# Tuning a minibinder against FliJ

The starting design is a 76-residue minibinder that lays its second and third helices against a helical face of the flagellar protein FliJ from Thiomicrospira.

Target: MSWTRRIERLARLREWAEQERDQLYAEVTVLEQQKQELYTQVQQLQDYLSEYVGNAHQEVSFVSQLLAQNIFVERLNQAIEATQAKVPPIDEKIQGLTGVLAEKQQRVKLLEILHERWCQNREVHLSKQEQQMLDDWVQQKNSQKS

Starting binder: SLSKKEVIKKFNEMVDKLMADSDPDDVIFVKELFKTGVESGTGKKAIPVLEIEFKNFPHPNADEIVKEAEKLFAKL

Computed backbone of the complex, before any changes:
Amino acid sequence: MSWTRRIERLARLREWAEQERDQLYAEVTVLEQQKQELYTQVQQLQDYLSEYVGNAHQEVSFVSQLLAQNIFVERLNQAIEATQAKVPPIDEKIQGLTGVLAEKQQRVKLLEILHERWCQNREVHLSKQEQQMLDDWVQQKNSQKS
Amino acid sequence: SLSKKEVIKKFNEMVDKLMADSDPDDVIFVKELFKTGVESGTGKKAIPVLEIEFKNFPHPNADEIVKEAEKLFAKL
């Protein structure tokens, strides 16, 4: 009875620890998706820049056209750099959460090990009770023999 | 039903109005991006680039400018 109540309490602690782990895993997954979106944006900007530069070399009639092209290219490069600059803060948060996630996973593992140990303790306790009952029954039967 | 020249003109007039207080280089970028999308037929590529630009360099009228760009590409 005492072991059964302890094992039940441990099961509730394990469920709570699993929920915390799963919540952190979901947070990391969202951040990984945000990072992939940023890489896609950088690729879109780089592809557009490549196509623009390839076409812009063919016909330039006025200095004002050269100025607009230079401003456009410089600004597109600035957008690429600004988009790339959003990645390091996300990487830092992922790294931090991944460390916490590892700690939560280790807590779940420790609760699994403890659960197995407490189940073994209960089984040993029940086996000792059964052996005592059998010993008592054997003693009683022997003392009743004529 | 609109020509490329008419669409570019309409967009440029709208940008001059909605970005009247903006850095001239910002205005030039937005106009050149739209013009390139119209002239090269790459409107599908130009809209994401415009959206990424406004994510990095916000403007109060960004949503309206993007919506008008989409409408004008559809009229080609």
């Amino acid at each position: 009875m005492s072991w059964t109540r302890r094992i039940e309490r441990l099961a509730r602690l394990r469920e709570w620890a699993e929920q915390e782990r799963d919540q952190l895993y979901a947070e990391v997954t969202v951040l990984e998706q945000q990072k992939q979106e940023l890489y896609t944006q950088v690729q879109q900007l780089q592809d557009y820049l490549s196509e623009y530069v390839g076409n812009a070399h063919q016909e330039v009639s006025f200095v004002s056209q050269l100025l607009a092209q230079n401003i456009f290219v410089e600004r597109l490069n600035q957008a690429i750099e600004a988009t790339q600059a959003k990645v390091p803060p996300i990487d830092e948060k992922i790294q931090g959460l991944t460390g916490v996630l590892a700690e939560k996973q280790q807590r779940v593992k420790l609760l699994e090990i403890l659960h197995e140990r407490w189940c073994q303790n209960r089984e040993v306790h029940l086996s000792k009770q059964e052996q005592q009952m059998l010993d008592d029954w054997v003693q009683q039967k022997n003392s009743q023999k004529s | 039903s609109l020509s490329k020249k008419e669409v570019i003109k309409k967009f440029n007039e709208m940008v001059d109005k909605l970005m009247a207080d903006s850095d001239p280089d910002d205005v030039i970028f937005v106009k050149e991006l739209f013009k390139t999308g119209v002239e090269s037929g790459t409107g599908k590529k130009a809209i994401p680039v415009l959206e990424i630009e406004f994510k990095n360099f916000p403007h109060p009228n960004a949503d309206e400018i993007v919506k008008e760009a989409e409408k004008l590409f559809a009229k080609l």

The binder's Phe29, Leu33 and Val49 cover a largely hydrophobic patch that includes the target's Leu45, Tyr48, Phe72 and Leu76. Polar contacts reach target Glu51, Tyr52, Arg75, Thr83 and Lys86.

Every structure and binding outcome here is a prediction, with no experimental measurement behind it. Each variant mutates the baseline, the best binder so far, and is compared with it.

## K45I/A46D

What's the binding verdict on K45I/A46D?

Result: Unfavorable, with much weaker predicted binding.

In helix 3, binder Lys45 and Ala46 both rest on target Tyr48, and the lysine forms a salt bridge with target Glu51. The variant has no reliable pose. Removing that positive charge or crowding the ring with a carboxylate could each be responsible.

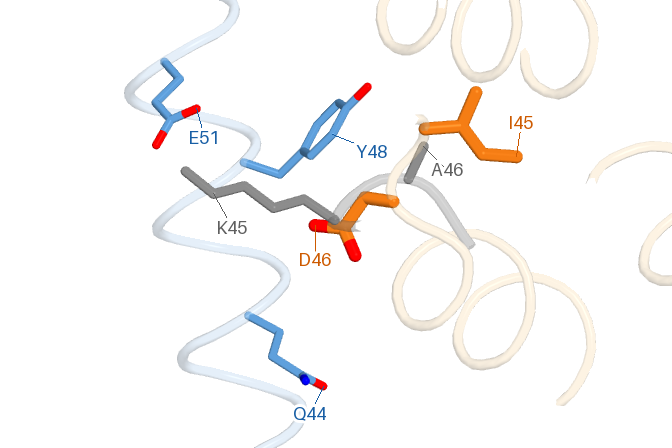
K45I/A46D laid onto the baseline pose near target Gln44, Tyr48 and Glu51, with old side chains gray, new ones orange and target residues blue. Throughout, dashed lines are the polar contacts of just the one model drawn; a bond that most other predictions lack is treated as absent in the text.

## L33F

Could L33F cost the binder some of its grip?

Result: Yes, the predicted grip loosens.

Like the leucine, Phe33 in helix 2 sits against target Tyr48 and Phe72. However, its backbone hydrogen bond to Tyr48 disappears, and binder Val49 loses touch with target Leu45. The larger ring may pry the surfaces apart.

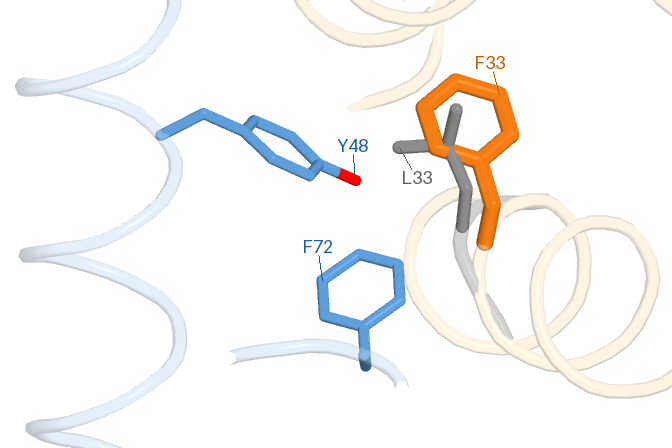
L33F beside target Tyr48 and Phe72.

## T42K/E51K

How would T42K/E51K change the interaction?

Result: It is predicted to strengthen it, and this variant becomes the baseline.

The binder's loop residue Thr42 only grazes target Tyr48 and Glu51, whereas Lys42 forms a salt bridge with that glutamate. Binder Asn56 also gains a hydrogen bond to the backbone of target Ala79. The binder's own position 51, in helix 3, makes no lasting contact either way. The salt bridge is a plausible cause, though neither mutation is tested alone.

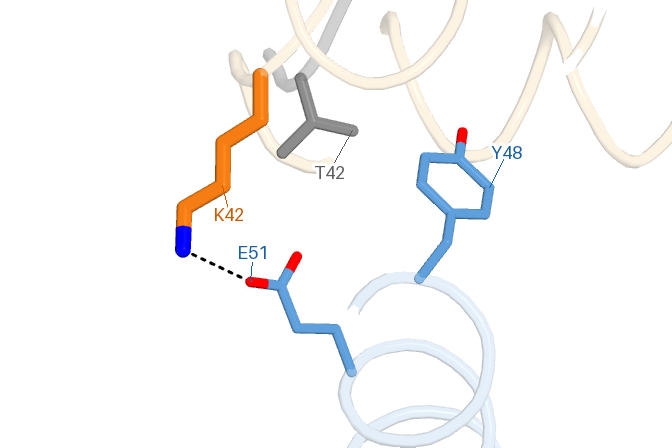
T42K with target Tyr48 and Glu51.

## E32F/L33I

Which way does binding move with E32F/L33I?

Result: Sharply downward, by prediction.

In helix 2, binder Glu32 hydrogen-bonds to target Tyr52 and lies against it and Phe72, while binder Leu33 meets target Tyr48 and Phe72. The variant finds no dependable placement. Phenylalanine cannot keep the hydrogen bond, and isoleucine branches closer to the backbone than leucine, so either could contribute.

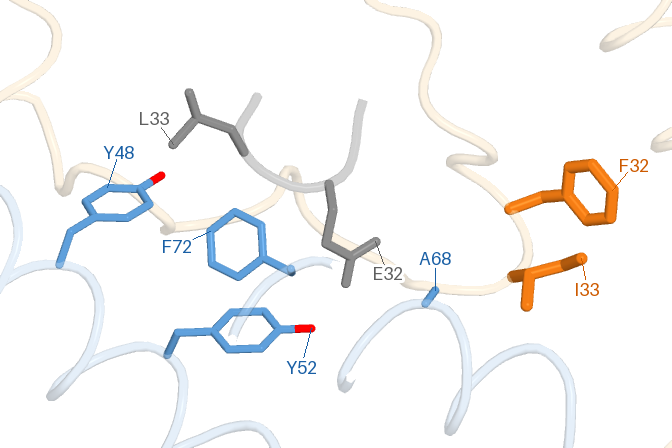
E32F/L33I laid onto the baseline pose among target Tyr48, Tyr52, Ala68 and Phe72.

## D26N/F29Y

Is binding tighter, looser or the same with D26N/F29Y?

Result: Much looser, as modelled.

Also in helix 2, binder Asp26 pairs with target Arg75, and binder Phe29 nestles among target Phe72, Arg75 and Leu76. The variant's position is uncertain. Losing the charge and pushing a hydroxyl into a greasy site are both possible costs.

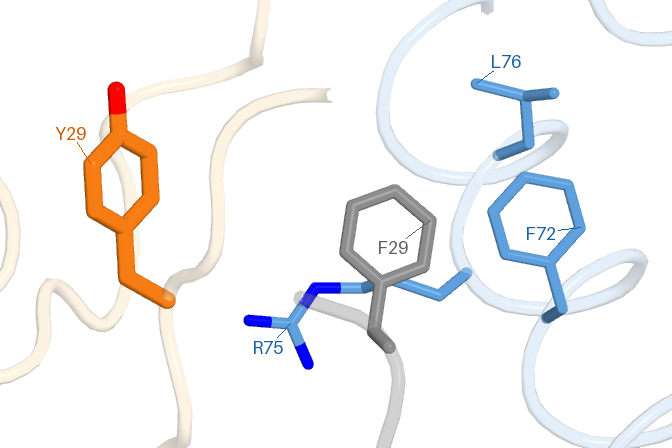
F29Y laid onto the baseline pose by target Phe72, Arg75 and Leu76.

## I28L/I52F

What's the verdict on I28L/I52F?

Result: Unfavorable, with a large predicted loss of binding.

Binder Ile28 in helix 2 touches target Ala68 and Ile71, and binder Ile52 in helix 3 touches target Gln41, Gln44 and Leu45. Both replacements are hydrophobic, yet no trustworthy pose emerges. Shape probably matters at one or both sites.

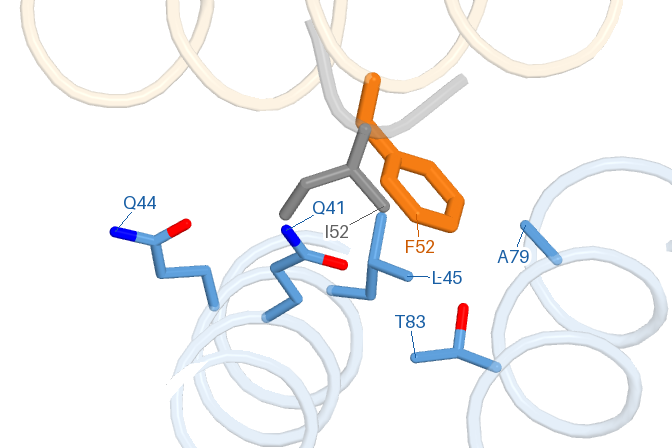
I52F with target Gln41, Gln44, Leu45, Ala79 and Thr83.

## D25W

Could D25W loosen the binder's hold?

Result: Yes, the computed hold weakens.

Binder Asp25 in helix 2 leans on target Ile71. Tryptophan keeps that contact and adds target Leu67, so the contacts don't explain the loss.

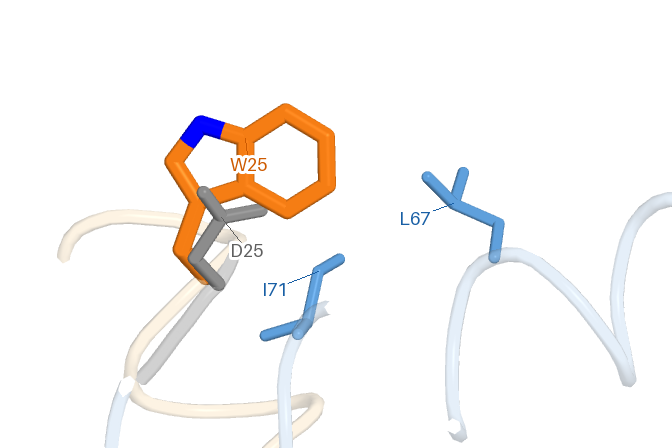
D25W beside target Leu67 and Ile71.

## E32I

How would E32I affect the interaction?

Result: It is expected to weaken it greatly.

Replacing binder Glu32 alone leaves no credible pose. Like phenylalanine earlier, isoleucine cannot hydrogen-bond to target Tyr52, suggesting that this position needs a polar tip as well as packing against Tyr52 and Phe72.

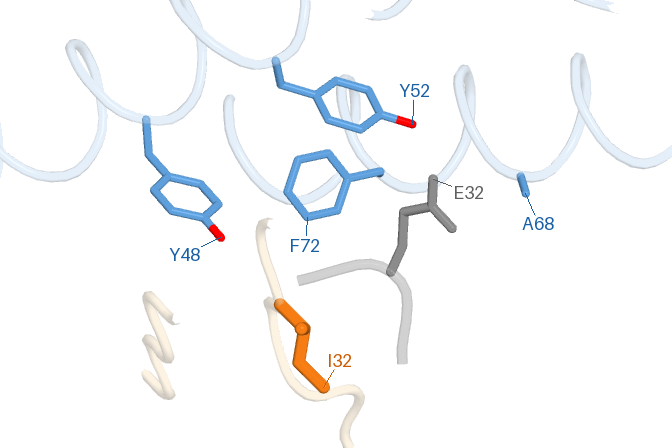
E32I laid onto the baseline pose among target Tyr48, Tyr52, Ala68 and Phe72.

## P48T

In which direction does P48T shift binding?

Result: Upward. Predicted binding improves, and P48T joins the baseline.

Proline and threonine at binder position 48 both merely brush target Gln44, so the contacts offer no explanation. Threonine restores a backbone amide hydrogen that proline lacks, which may steady helix 3.

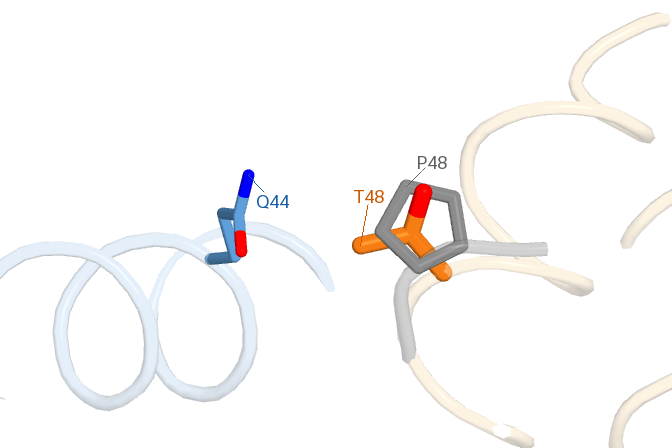
P48T next to target Gln44.

## T36I

Tighter, looser or the same with T36I?

Result: Far looser, according to the prediction.

Binder Thr36 in helix 2 rests on target Tyr52. Isoleucine also reaches target Tyr48 and Phe72, but binder Glu32 loses its hydrogen bond and packing with Tyr52. The added bulk seems to displace a more valuable interaction.

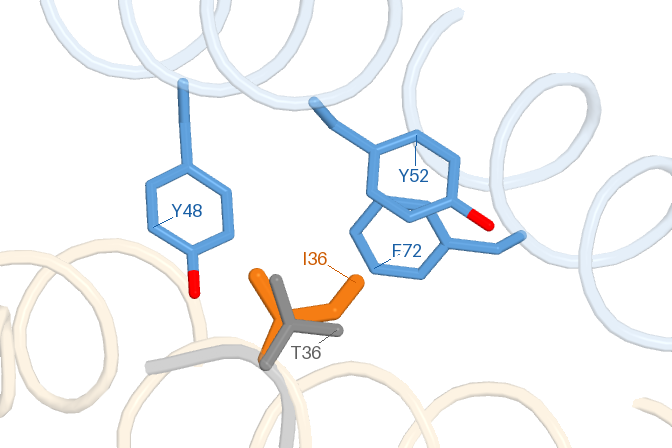
T36I among target Tyr48, Tyr52 and Phe72.

## E53F

What's the binding verdict on E53F?

Result: Favorable. Predicted binding is stronger, and E53F is carried forward.

Binder Glu53 in helix 3 forms a salt bridge with target Arg75, and Phe53 packs against that arginine instead. Binder Asn56 loses its hydrogen bond to the backbone of target Ala79. An aromatic ring can pair well with arginine's flat, charged end, which may outweigh both losses.

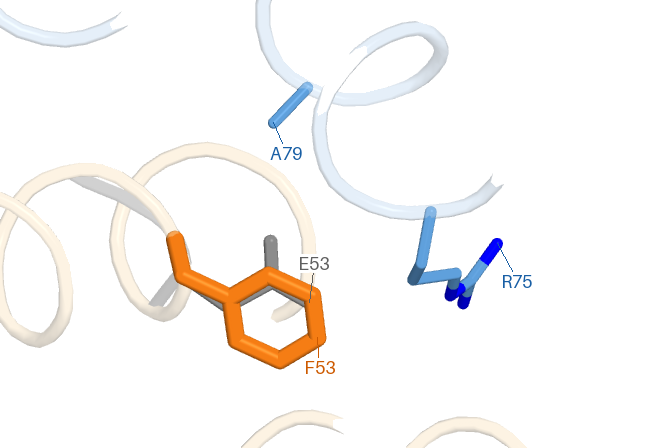
E53F with target Arg75 and Ala79.

## D23P/E68Q

Could D23P/E68Q cost the binder some grip?

Result: No, the predicted grip is about the same, so the baseline stays.

Binder positions 23, in a loop, and 68, in helix 4, make no persistent target contact before or after. Binder Ala46 slips off target Tyr48 at no evident cost.

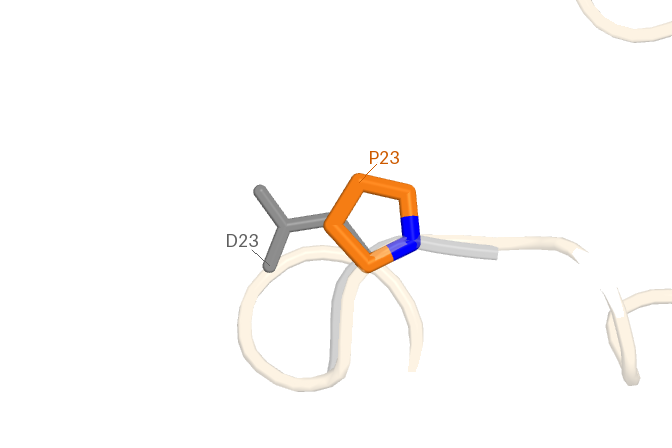
D23P, with no target residue close enough to draw.

## F57Y

How would F57Y change the interaction?

Result: It likely wouldn't change predicted binding, and it is not kept.

The binder's loop residue Phe57 lies against target Arg75, Gln78 and Ala79. Tyrosine keeps only the Ala79 packing but hydrogen-bonds to the Gln78 backbone, apparently an even trade.

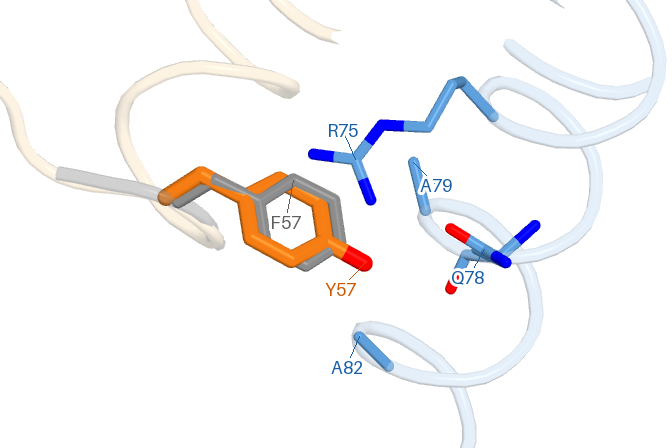
F57Y with target Arg75, Gln78, Ala79 and Ala82.

## K55I

Which way does K55I move binding?

Result: Neither way appreciably in the model, so the baseline stands.

Lysine and isoleucine at binder position 55, in helix 3, both just skim target Gln41 and Lys86. The position seems too peripheral for this swap to matter.

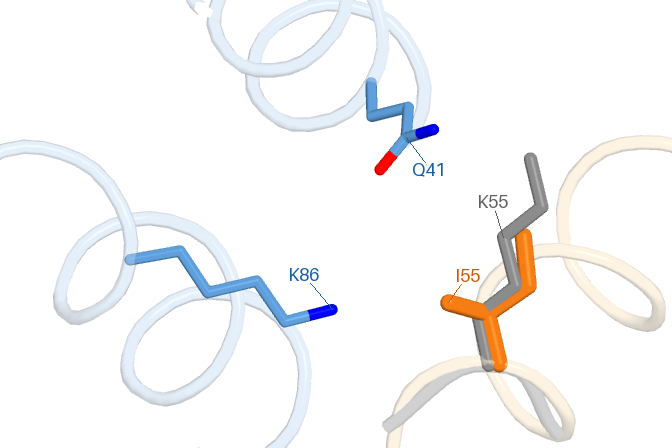
K55I near target Gln41 and Lys86.

## T36D/G37S

Is T36D/G37S tighter, looser or the same?

Result: About the same in predicted binding, and neither mutation is adopted.

In the current baseline, binder Thr36 hydrogen-bonds to target Tyr48 and rests on Tyr52. Aspartate preserves both and also packs against Tyr48, which neighboring binder position 37 only grazes as glycine or serine. Binder Lys42 gains contact with that ring while binder Ala46 loses it. Unlike isoleucine, a small polar residue appears to fit at 36.

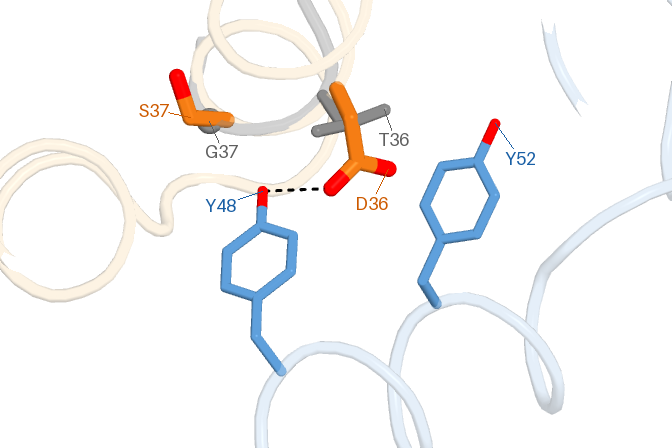
T36D/G37S beside target Tyr48 and Tyr52.

## D23P

What's the verdict on D23P alone?

Result: Indifferent, with no real predicted change and no new baseline.

Neither aspartate nor proline in this binder loop steadily touches the target, consistent with the earlier paired variant.

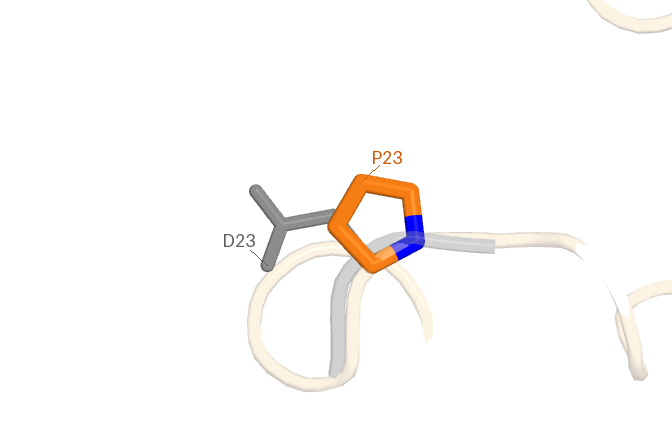
D23P, with no target residue within drawing range.

## K10R/T36S

Could K10R/T36S weaken the grip?

Result: No, the modelled grip stays much as before, and the baseline is retained.

Binder position 10, in helix 1, has no stable target contact as lysine or arginine. Binder Ser36 keeps threonine's hydrogen bond to target Tyr48 and contact with Tyr52, so the methyl group looks dispensable.

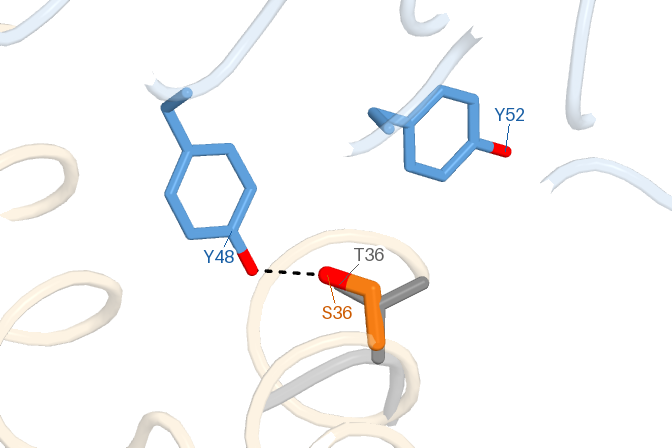
T36S beside target Tyr48 and Tyr52.

## What FliJ wants from a binder

The best design combines T42K/E51K, P48T and E53F. It has a confidently modelled interface and far better predicted binding than the start.

Final binder: SLSKKEVIKKFNEMVDKLMADSDPDDVIFVKELFKTGVESGKGKKAITVLKIFFKNFPHPNADEIVKEAEKLFAKL

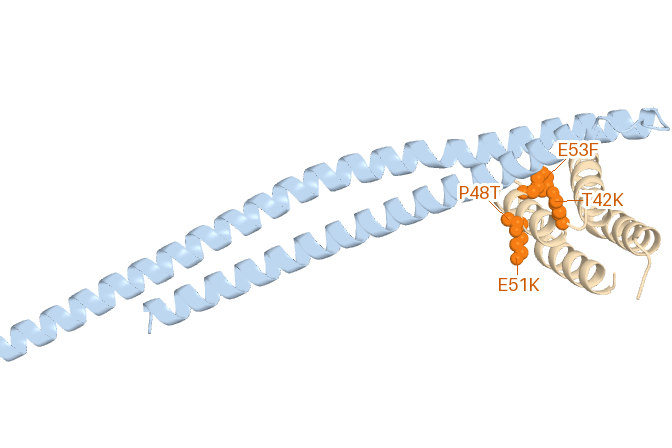
The final complex, with the target pale blue, the binder pale orange and side chains that differ from the start as orange spheres.

The predictions favor a closely fitted hydrophobic center, with binder Ile28, Phe29, Leu33, Ala46, Val49 and Ile52 covering target Leu45, Tyr48, Ala68, Ile71, Phe72 and Leu76. The target's tyrosines also want polar partners: binder Glu32 for Tyr52, and a small hydrogen-bonding residue at binder position 36 for Tyr48.

Around that center, the favored design offers lysines at 42 and 45 to target Glu51, and Asp26 and an aromatic Phe53 to target Arg75. Binder Asn56 hydrogen-bonds to target Thr83 and Lys86. Threonine is preferred to proline at binder position 48, and either phenylalanine or tyrosine serves at 57.

The predictions argue against hydrophobic replacements at binder positions 32 and 36, and against large rings at 25 and 33. Paired changes at 26/29, 28/52 and 45/46 also fare badly, though the blame within each pair is unresolved. Touching more of this target does not by itself improve predicted binding.